Client: The target is a bacterial ribbon-helix-helix protein with a CopG domain. The site mixes acidic and basic side chains with exposed backbone and small nonpolar patches. How does a nanobody satisfy all of these at once?

Target: MQVTLYYNDEDQYLLELVDELAERERKSRSAVIMCILEEHFERGKRLGEILVDMRAITPQDVQEALVEQSSSSGNGPRRLGEILVARGCVRDETVRRALVVQGRYCRG

Starting nanobody: QLQLVESGGGLVQAGGSMRLSCAASGSIDDYSDGWHRQAPGKQRELVAAINDGGTYYDDSVKGRFTISRDNTKNTVYLQMNSLKVEDTAVYYCARRSYSDRKKIYWGQGTQVTVSS

Structure prediction before any mutation:
């Protein structure tokens, strides 16, 4: 999948900074841009919100799983991701990806 | 294009058993199957789900209901044992694509009525 970005002269310095970062980290321009976008949109978000942003589940799926999670008492709550996988909403690998995204941007 | 057709519903006495079937026509890759139910005046709720990794059951039906599927017939089943009056509902099968996560295919529903 491909997209074209249009920018003017005063924005060019941003693409130069992207290219410098890409060279330093040995990534493509596209990979750097996508990392910046991901950080902007996912910083500080809870797991369910990230999964919805990723289009892996719906807000209703999150709501229903949270209700099931809150119904547990006693022996520590089940994790939201485990409930979502068990209910057939999402694959385990997709939850792991979302957890990586969450952990990457959860700094104080 | 995927279509789902439920069958096997009807009237049964409490303590009885019933088997629902859901025949799928067409195919998609990478999905889960589920049975949902909607009782009068209530929201539709997930009862059981199945994929290649295992099964899931709502607590209200554990030990009484069994979901299974026959991939050669492209059919999903719900075996319901020890039925209770509160199991009365319209039962819907659903197939949910993991690849197109907003695409849930629903059947038309089949009525299950449990009389005391």
């Amino acid at each position: 999948m491909q997209v074209t970005l249009y920018y003017n002269d005063e924005d060019q310095y941003l693409l130069e900074l992207v290219d410098e970062l890409a060279e330093r980290e040995r990534k493509s321009r596209s990979a750097v841009i996508m990392c910046i976008l991901e950080e902007h949109f996912e910083r500080g978000k809870r797991l369910g919100e990230i999964l919805v942003d990723m289009r892996a589940i719906t807000p209703q799926d999150v709501q229903e799983a949270l209700v099931e999670q809150s119904s547990s008492s006693g022996n520590g709550p089940r994790r939201l991701g485990e409930i979502l996988v068990a209910r057939g909403c999402v694959r385990d690998e997709t939850v792991r990806r979302a957890l990586v995204v969450q952990g990457r941007y959860c700094r104080g | 294009q995927l279509q789902l057709v439920e069958s096997g519903g009807g009237l049964v006495q409490a303590g009885g058993s019933m088997r629902l079937s859901c025949a799928a026509s067409g195919s998609i890759d990478d999905y889960s199957d589920g049975w949902h139910r909607q009782a009068p005046g209530k929201q539709r709720e997930l009862v059981a789900a199945i994929n290649d990794g295992g099964t899931y059951y709502d607590d209200s039906v554990k030990g009484r209901f069994t979901i299974s599927r026959d991939n050669t017939k492209n059919t999903v089943y719900l075996q319901m044992n020890s039925l209770k009056v509160e199991d009365t509902a319209v039962y819907y099968c659903a197939r949910r694509s993991y690849s197109d996560r907003k695409k849930i295919y629903w059947g038309q529903g089949t009525q299950v009525t449990v009389s005391s």

Consultant: The structures and binding effects here are computed, not measured, and may be mistaken. Numbering runs sequentially along each chain, without an antibody scheme. Initially, binder D30 and D52 pair with target R91, and binder R96 with target D61. Binder Y56 and Y98 cover the target's stretch from A86 to R91.

Client: What does the first trial, R96Y/R101D/K103F, do?

Consultant: Besides its salt bridge, R96 touches target C89. R101 lies against target R55 and A56, while K103 has no steady partner. The combination is predicted to impair binding severely. No reliable pose emerges, and the blame cannot be divided.

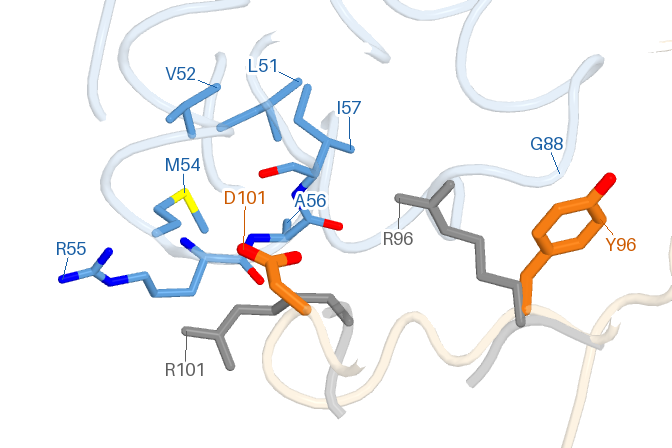
R101D and R96Y are overlaid on the earlier pose near target R55, A56 and G88, with old side chains gray, new ones orange and target residues blue. The close-ups each come from a single predicted structure, whose polar contacts are dashed; a bond that most other predictions lack is treated as absent in the text.

Client: And D100L?

Consultant: D100 has no lasting target contact. The edit is predicted to leave binding about the same. Leucine only grazes target M54, R55, A56 and T94, probably burying too little surface to matter.

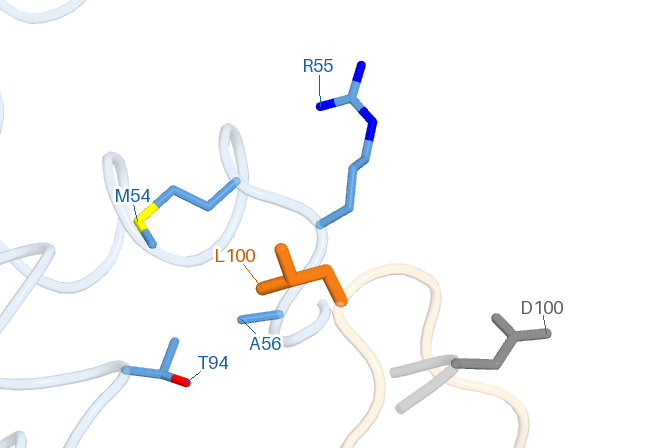
D100L is shown near target M54, R55, A56 and T94, with the old binder laid onto the new pose.

Client: What about D30S/D52Q/Y98R?

Consultant: Both aspartates pair with target R91, and Y98 rests along target G88 to R91. Predicted binding is greatly impaired, with no dependable pose. Removing two acids while placing a positive charge near an arginine plausibly turns attraction into repulsion.

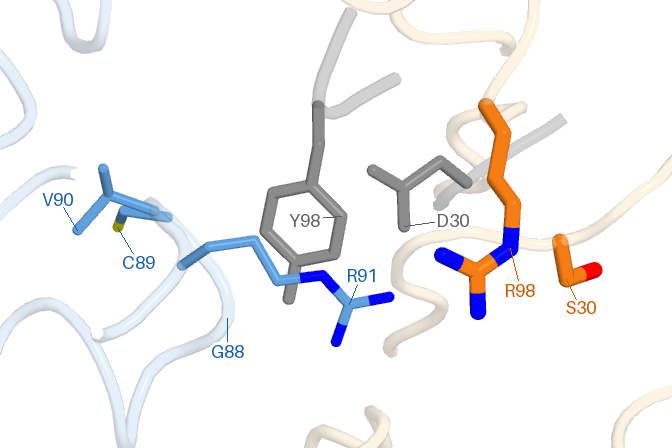
Y98R and D30S are overlaid on the earlier pose beside target G88 to R91.

Client: What does R96L do alone?

Consultant: It replaces the arginine that reaches target D61 and C89, and is predicted to impair binding sharply. The variant cannot be placed with confidence. Leucine offers no polar group, which this spot seems to need.

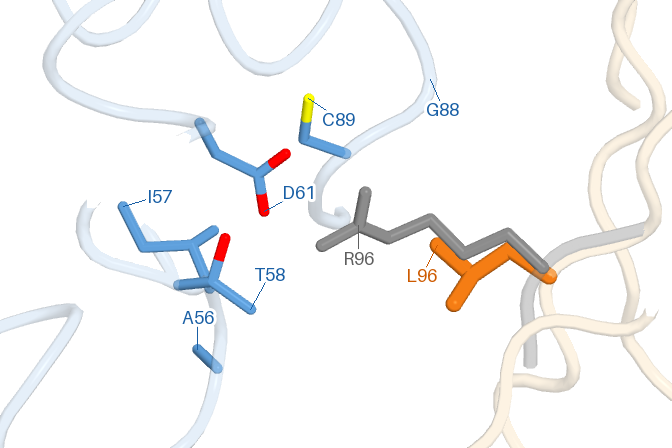
R96L is overlaid on the earlier pose near target D61, G88 and C89.

Client: And R101Y?

Consultant: R101 hydrogen-bonds to the backbone of target R55, but also brings two positive charges together. This edit is predicted to improve binding, making it the incumbent, the best design so far. Tyrosine lies along target R55 to T58. Less repulsion and broader packing probably outweigh losing both that hydrogen bond and binder D52's bridge to target R91.

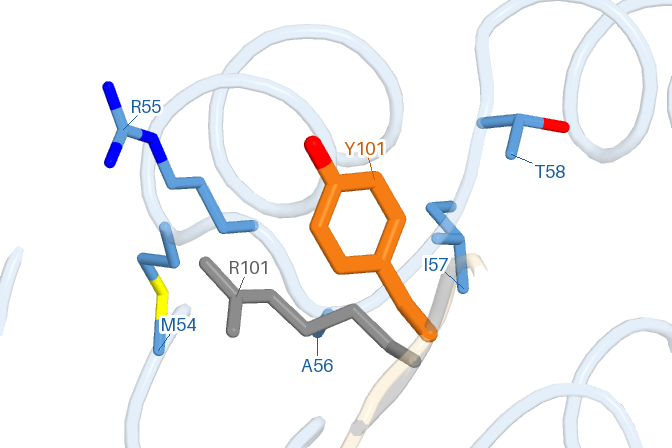
R101Y is shown beside target M54 to T58.

Client: What if N51H is added?

Consultant: N51 only brushes target V85 and G88. Histidine is predicted to improve binding and joins Y101 in the incumbent. It hydrogen-bonds to the backbone of target V85 and A86 and rests on G88, while binder D52 regains its bridge. The ring probably reaches carbonyls at the helix end that asparagine misses.

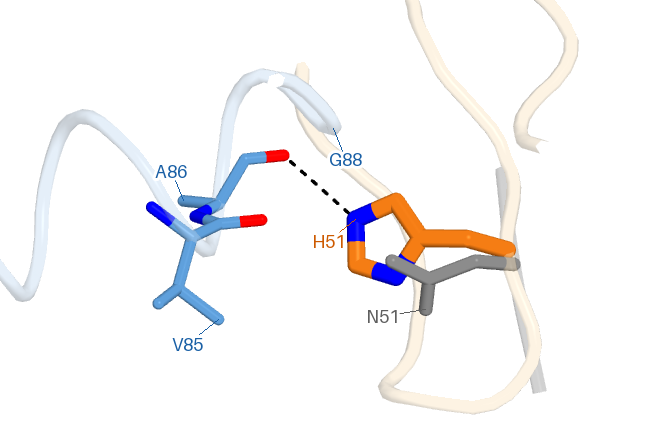
N51H is shown with target V85, A86 and G88.

Client: How does I28D/H51N/Y101T fare?

Consultant: I28 has no steady partner, H51 holds that helix end, and Y101 covers target R55 to T58. Together the edits are predicted to impair binding greatly. D28 finds no partner, N51 loses the backbone bonds, and T101 covers only target A56 and I57. Binder D52's bridge also goes, so several losses may add up.

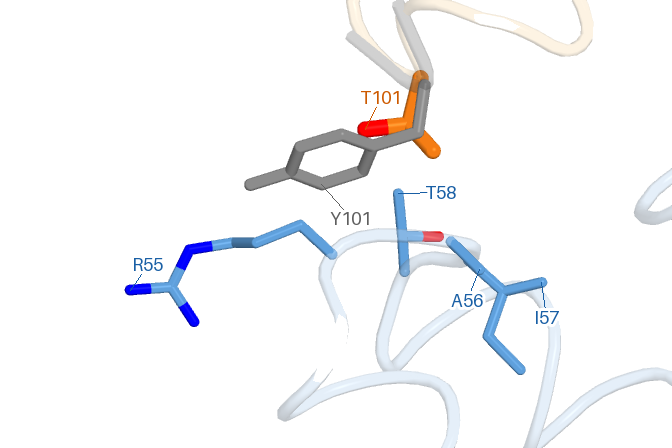
Y101T is shown beside target R55 to T58.

Client: And D30N/H51N/R96G?

Consultant: The old residues engage target R91, the V85 and A86 backbone, and D61, respectively. A large impairment of binding is predicted. The nanobody adopts a different pose, with N30 at target E49, N51 at target V52 and P59, and G96 skimming target L66. Too few polar anchors may remain to hold the earlier orientation.

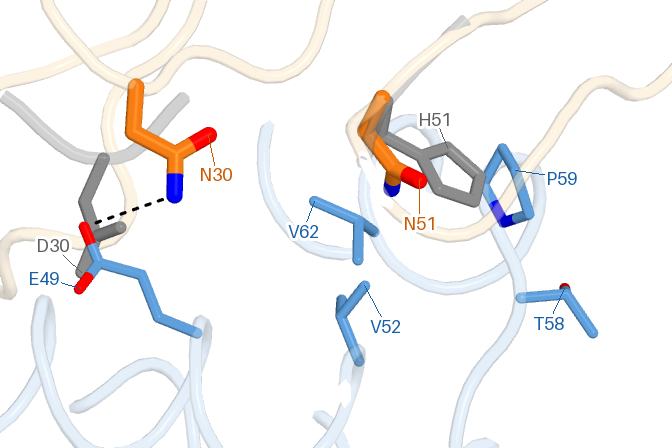
H51N and D30N are shown near target E49, V52 and P59, with the old binder laid onto the new pose.

Client: What about A49D/Y56Q/R96M?

Consultant: A49 grazes target A86 and R87, Y56 hydrogen-bonds to target E68 and R87, and R96 pairs with target D61. This trial is predicted to impair binding heavily. Without a trustworthy pose, losing the ring and the salt bridge is only a plausible explanation.

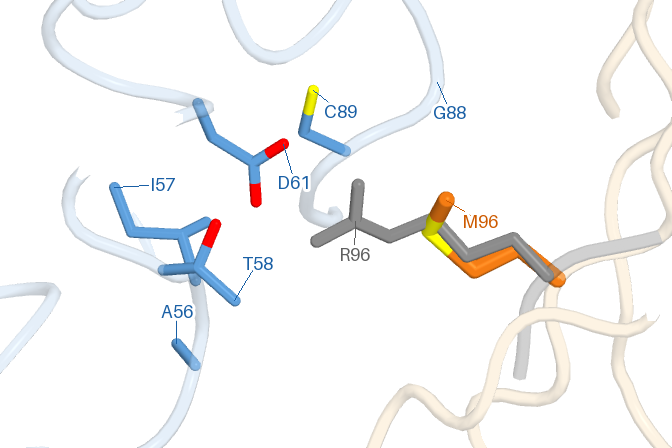
R96M is overlaid on the earlier pose near target D61, G88 and C89.

Client: And Y56W/D100L/Y101P?

Consultant: Y56 sits against target E68, A86 and R87, D100 is unengaged, and Y101 spans target R55 to T58. The set is predicted to improve binding, and all three edits enter the incumbent. W56 keeps the packing and the bond to target E68, L100 meets target A56, and P101 touches target R55.

Elsewhere, binder K102 gains a backbone-to-backbone bond with target R55 and contact with A56. Binder R44 gains a backbone hydrogen bond with target Q60, though Y98 leaves target C89. Proline may stiffen CDR3 in a useful shape, but no single edit can take the credit.

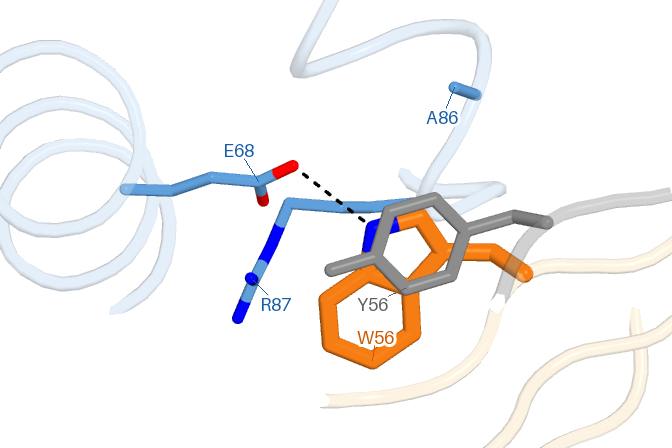
Y56W is shown with target E68, A86 and R87.

Client: What comes of S32T/W56Y/K102G?

Consultant: S32 bonds to the backbone of target G88, W56 to target E68, and K102 to the backbone of target R55. Binding is predicted to be impaired. T32 keeps its bond and Y56 resumes its earlier contacts, but G102 merely skims target T58, and binder R44 and L100 lose their contacts. Glycine may loosen the loop, although its effect is not isolated.

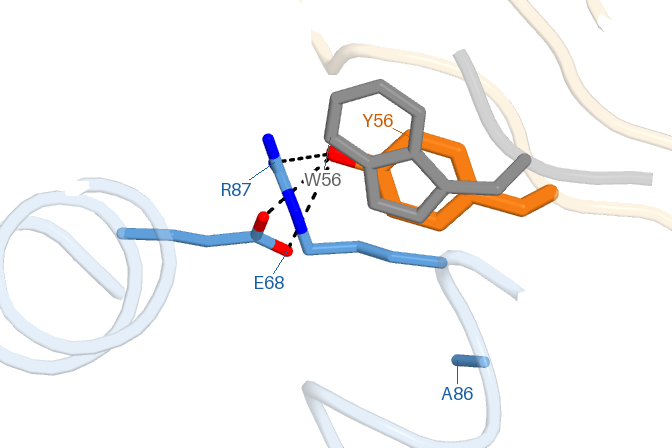
W56Y is shown with target E68, A86 and R87.

Client: And Y98W?

Consultant: Y98 now rests on target G88, V90 and R91. Tryptophan is predicted to impair binding. It touches the same residues, but binder L100 and P101 lose their packing, suggesting that the larger ring disturbs the neighbouring loop.

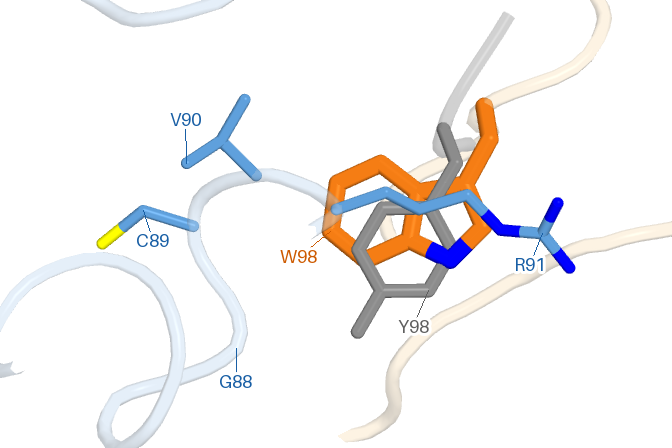
Y98W is shown beside target G88 to R91.

Client: How about R96Q?

Consultant: R96 still pairs with target D61 and touches C89. Predicted binding is essentially unchanged, so the incumbent stays. Glutamine hydrogen-bonds to the backbone of target G88, while binder K102 takes over the bridge to target D61. Together these probably compensate.

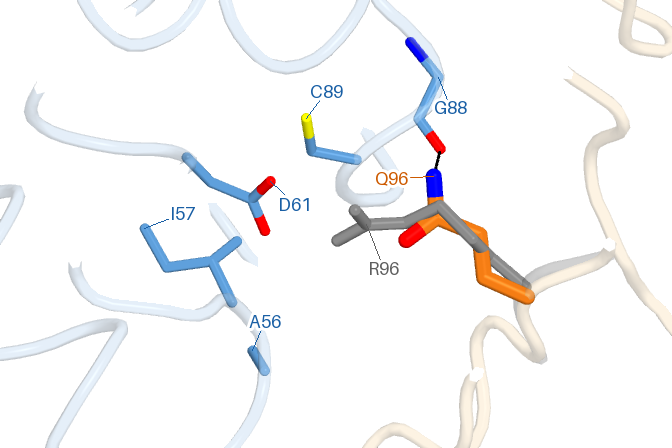
R96Q is shown near target D61, G88 and C89.

Client: And K102Y?

Consultant: K102 bonds to the backbone of target R55 and lies against A56 and I57. The prediction is for little change in binding, and the incumbent stands. Tyrosine covers target R55 and A56. The backbone bond and the packing by binder L100 and P101 disappear, perhaps offset by a new bond from Y98 to the backbone of target G88.

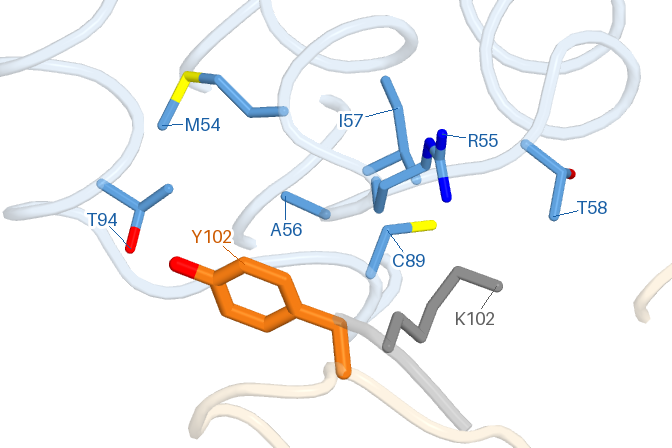
K102Y is shown near target R55, A56 and I57.

Client: What does R96Y do by itself?

Consultant: It removes the arginine contacting target D61 and C89, and is predicted to impair binding. Tyrosine finds no steady partner, although binder K102 again bridges to target D61 and Y98 bonds to target G88. Replacing the charge pair seems insufficient when position 96 itself contributes nothing.

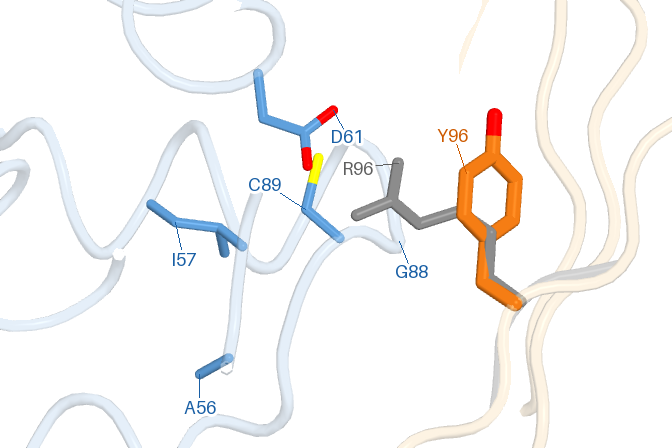
R96Y is shown near target D61, G88 and C89.

Client: And W56S?

Consultant: W56 covers target E68, A86 and R87, hydrogen-bonding to E68. Serine is predicted to impair binding greatly. It retains only target A86, while binder A49 settles against target R87. The small side chain probably cannot replace the ring's surface and reach.

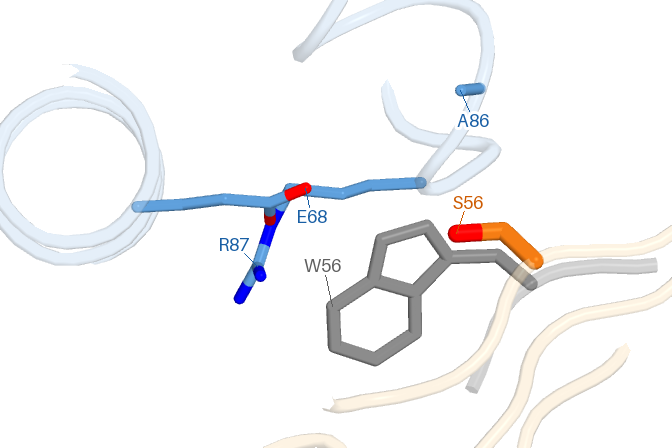
W56S is shown with target E68, A86 and R87.

Client: What about D30N/W56S/L100H?

Consultant: D30 pairs with target R91, W56 covers the same patch, and L100 touches target A56. These edits are predicted to impair binding severely. The pose shifts: N30 hydrogen-bonds to target R91, S56 bonds to the backbone of target A86, and H100 has no steady contact. Binder R44 and K102 lose their backbone bonds. W56S could suffice to explain this, given its effect alone.

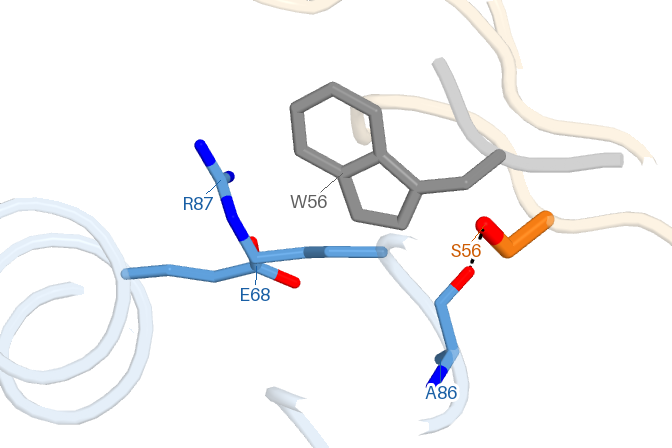
W56S is shown in this variant beside target E68, A86 and R87.

Client: Which design ranks highest overall?

Consultant: The incumbent carrying N51H/Y56W/D100L/R101P relative to the start. It is predicted to improve binding greatly over that design, with moderate confidence in the modelled interface.

Final nanobody: QLQLVESGGGLVQAGGSMRLSCAASGSIDDYSDGWHRQAPGKQRELVAAIHDGGTWYDDSVKGRFTISRDNTKNTVYLQMNSLKVEDTAVYYCARRSYSLPKKIYWGQGTQVTVSS

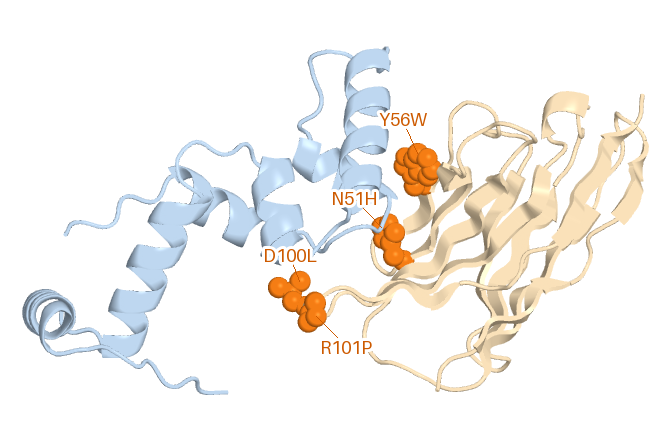
The whole final complex shows the target in pale blue and the binder in pale orange, with side chains that differ from the start as orange spheres.

Client: So what does this target want from a binder?

Consultant: The predictions favor a firm hold on the target's helix end and adjoining loop. That means histidine at binder position 51 for the backbone of target V85 and A86, and a large, hydrogen-bonding aromatic at 56 against target E68, A86 and R87. Along target G88 to R91, they prefer tyrosine to tryptophan at binder position 98. Binder D30 pairs with target R91, though no trial isolates its value.

They also favor a long polar side chain at binder position 96: arginine, or glutamine when K102 can serve target D61. Near target R55 and A56, they favor uncharged packing from binder position 101, as with tyrosine, or proline alongside L100. They argue against serine at 56, leucine or tyrosine at 96, a positive charge at 101, and stripping several polar anchors at once.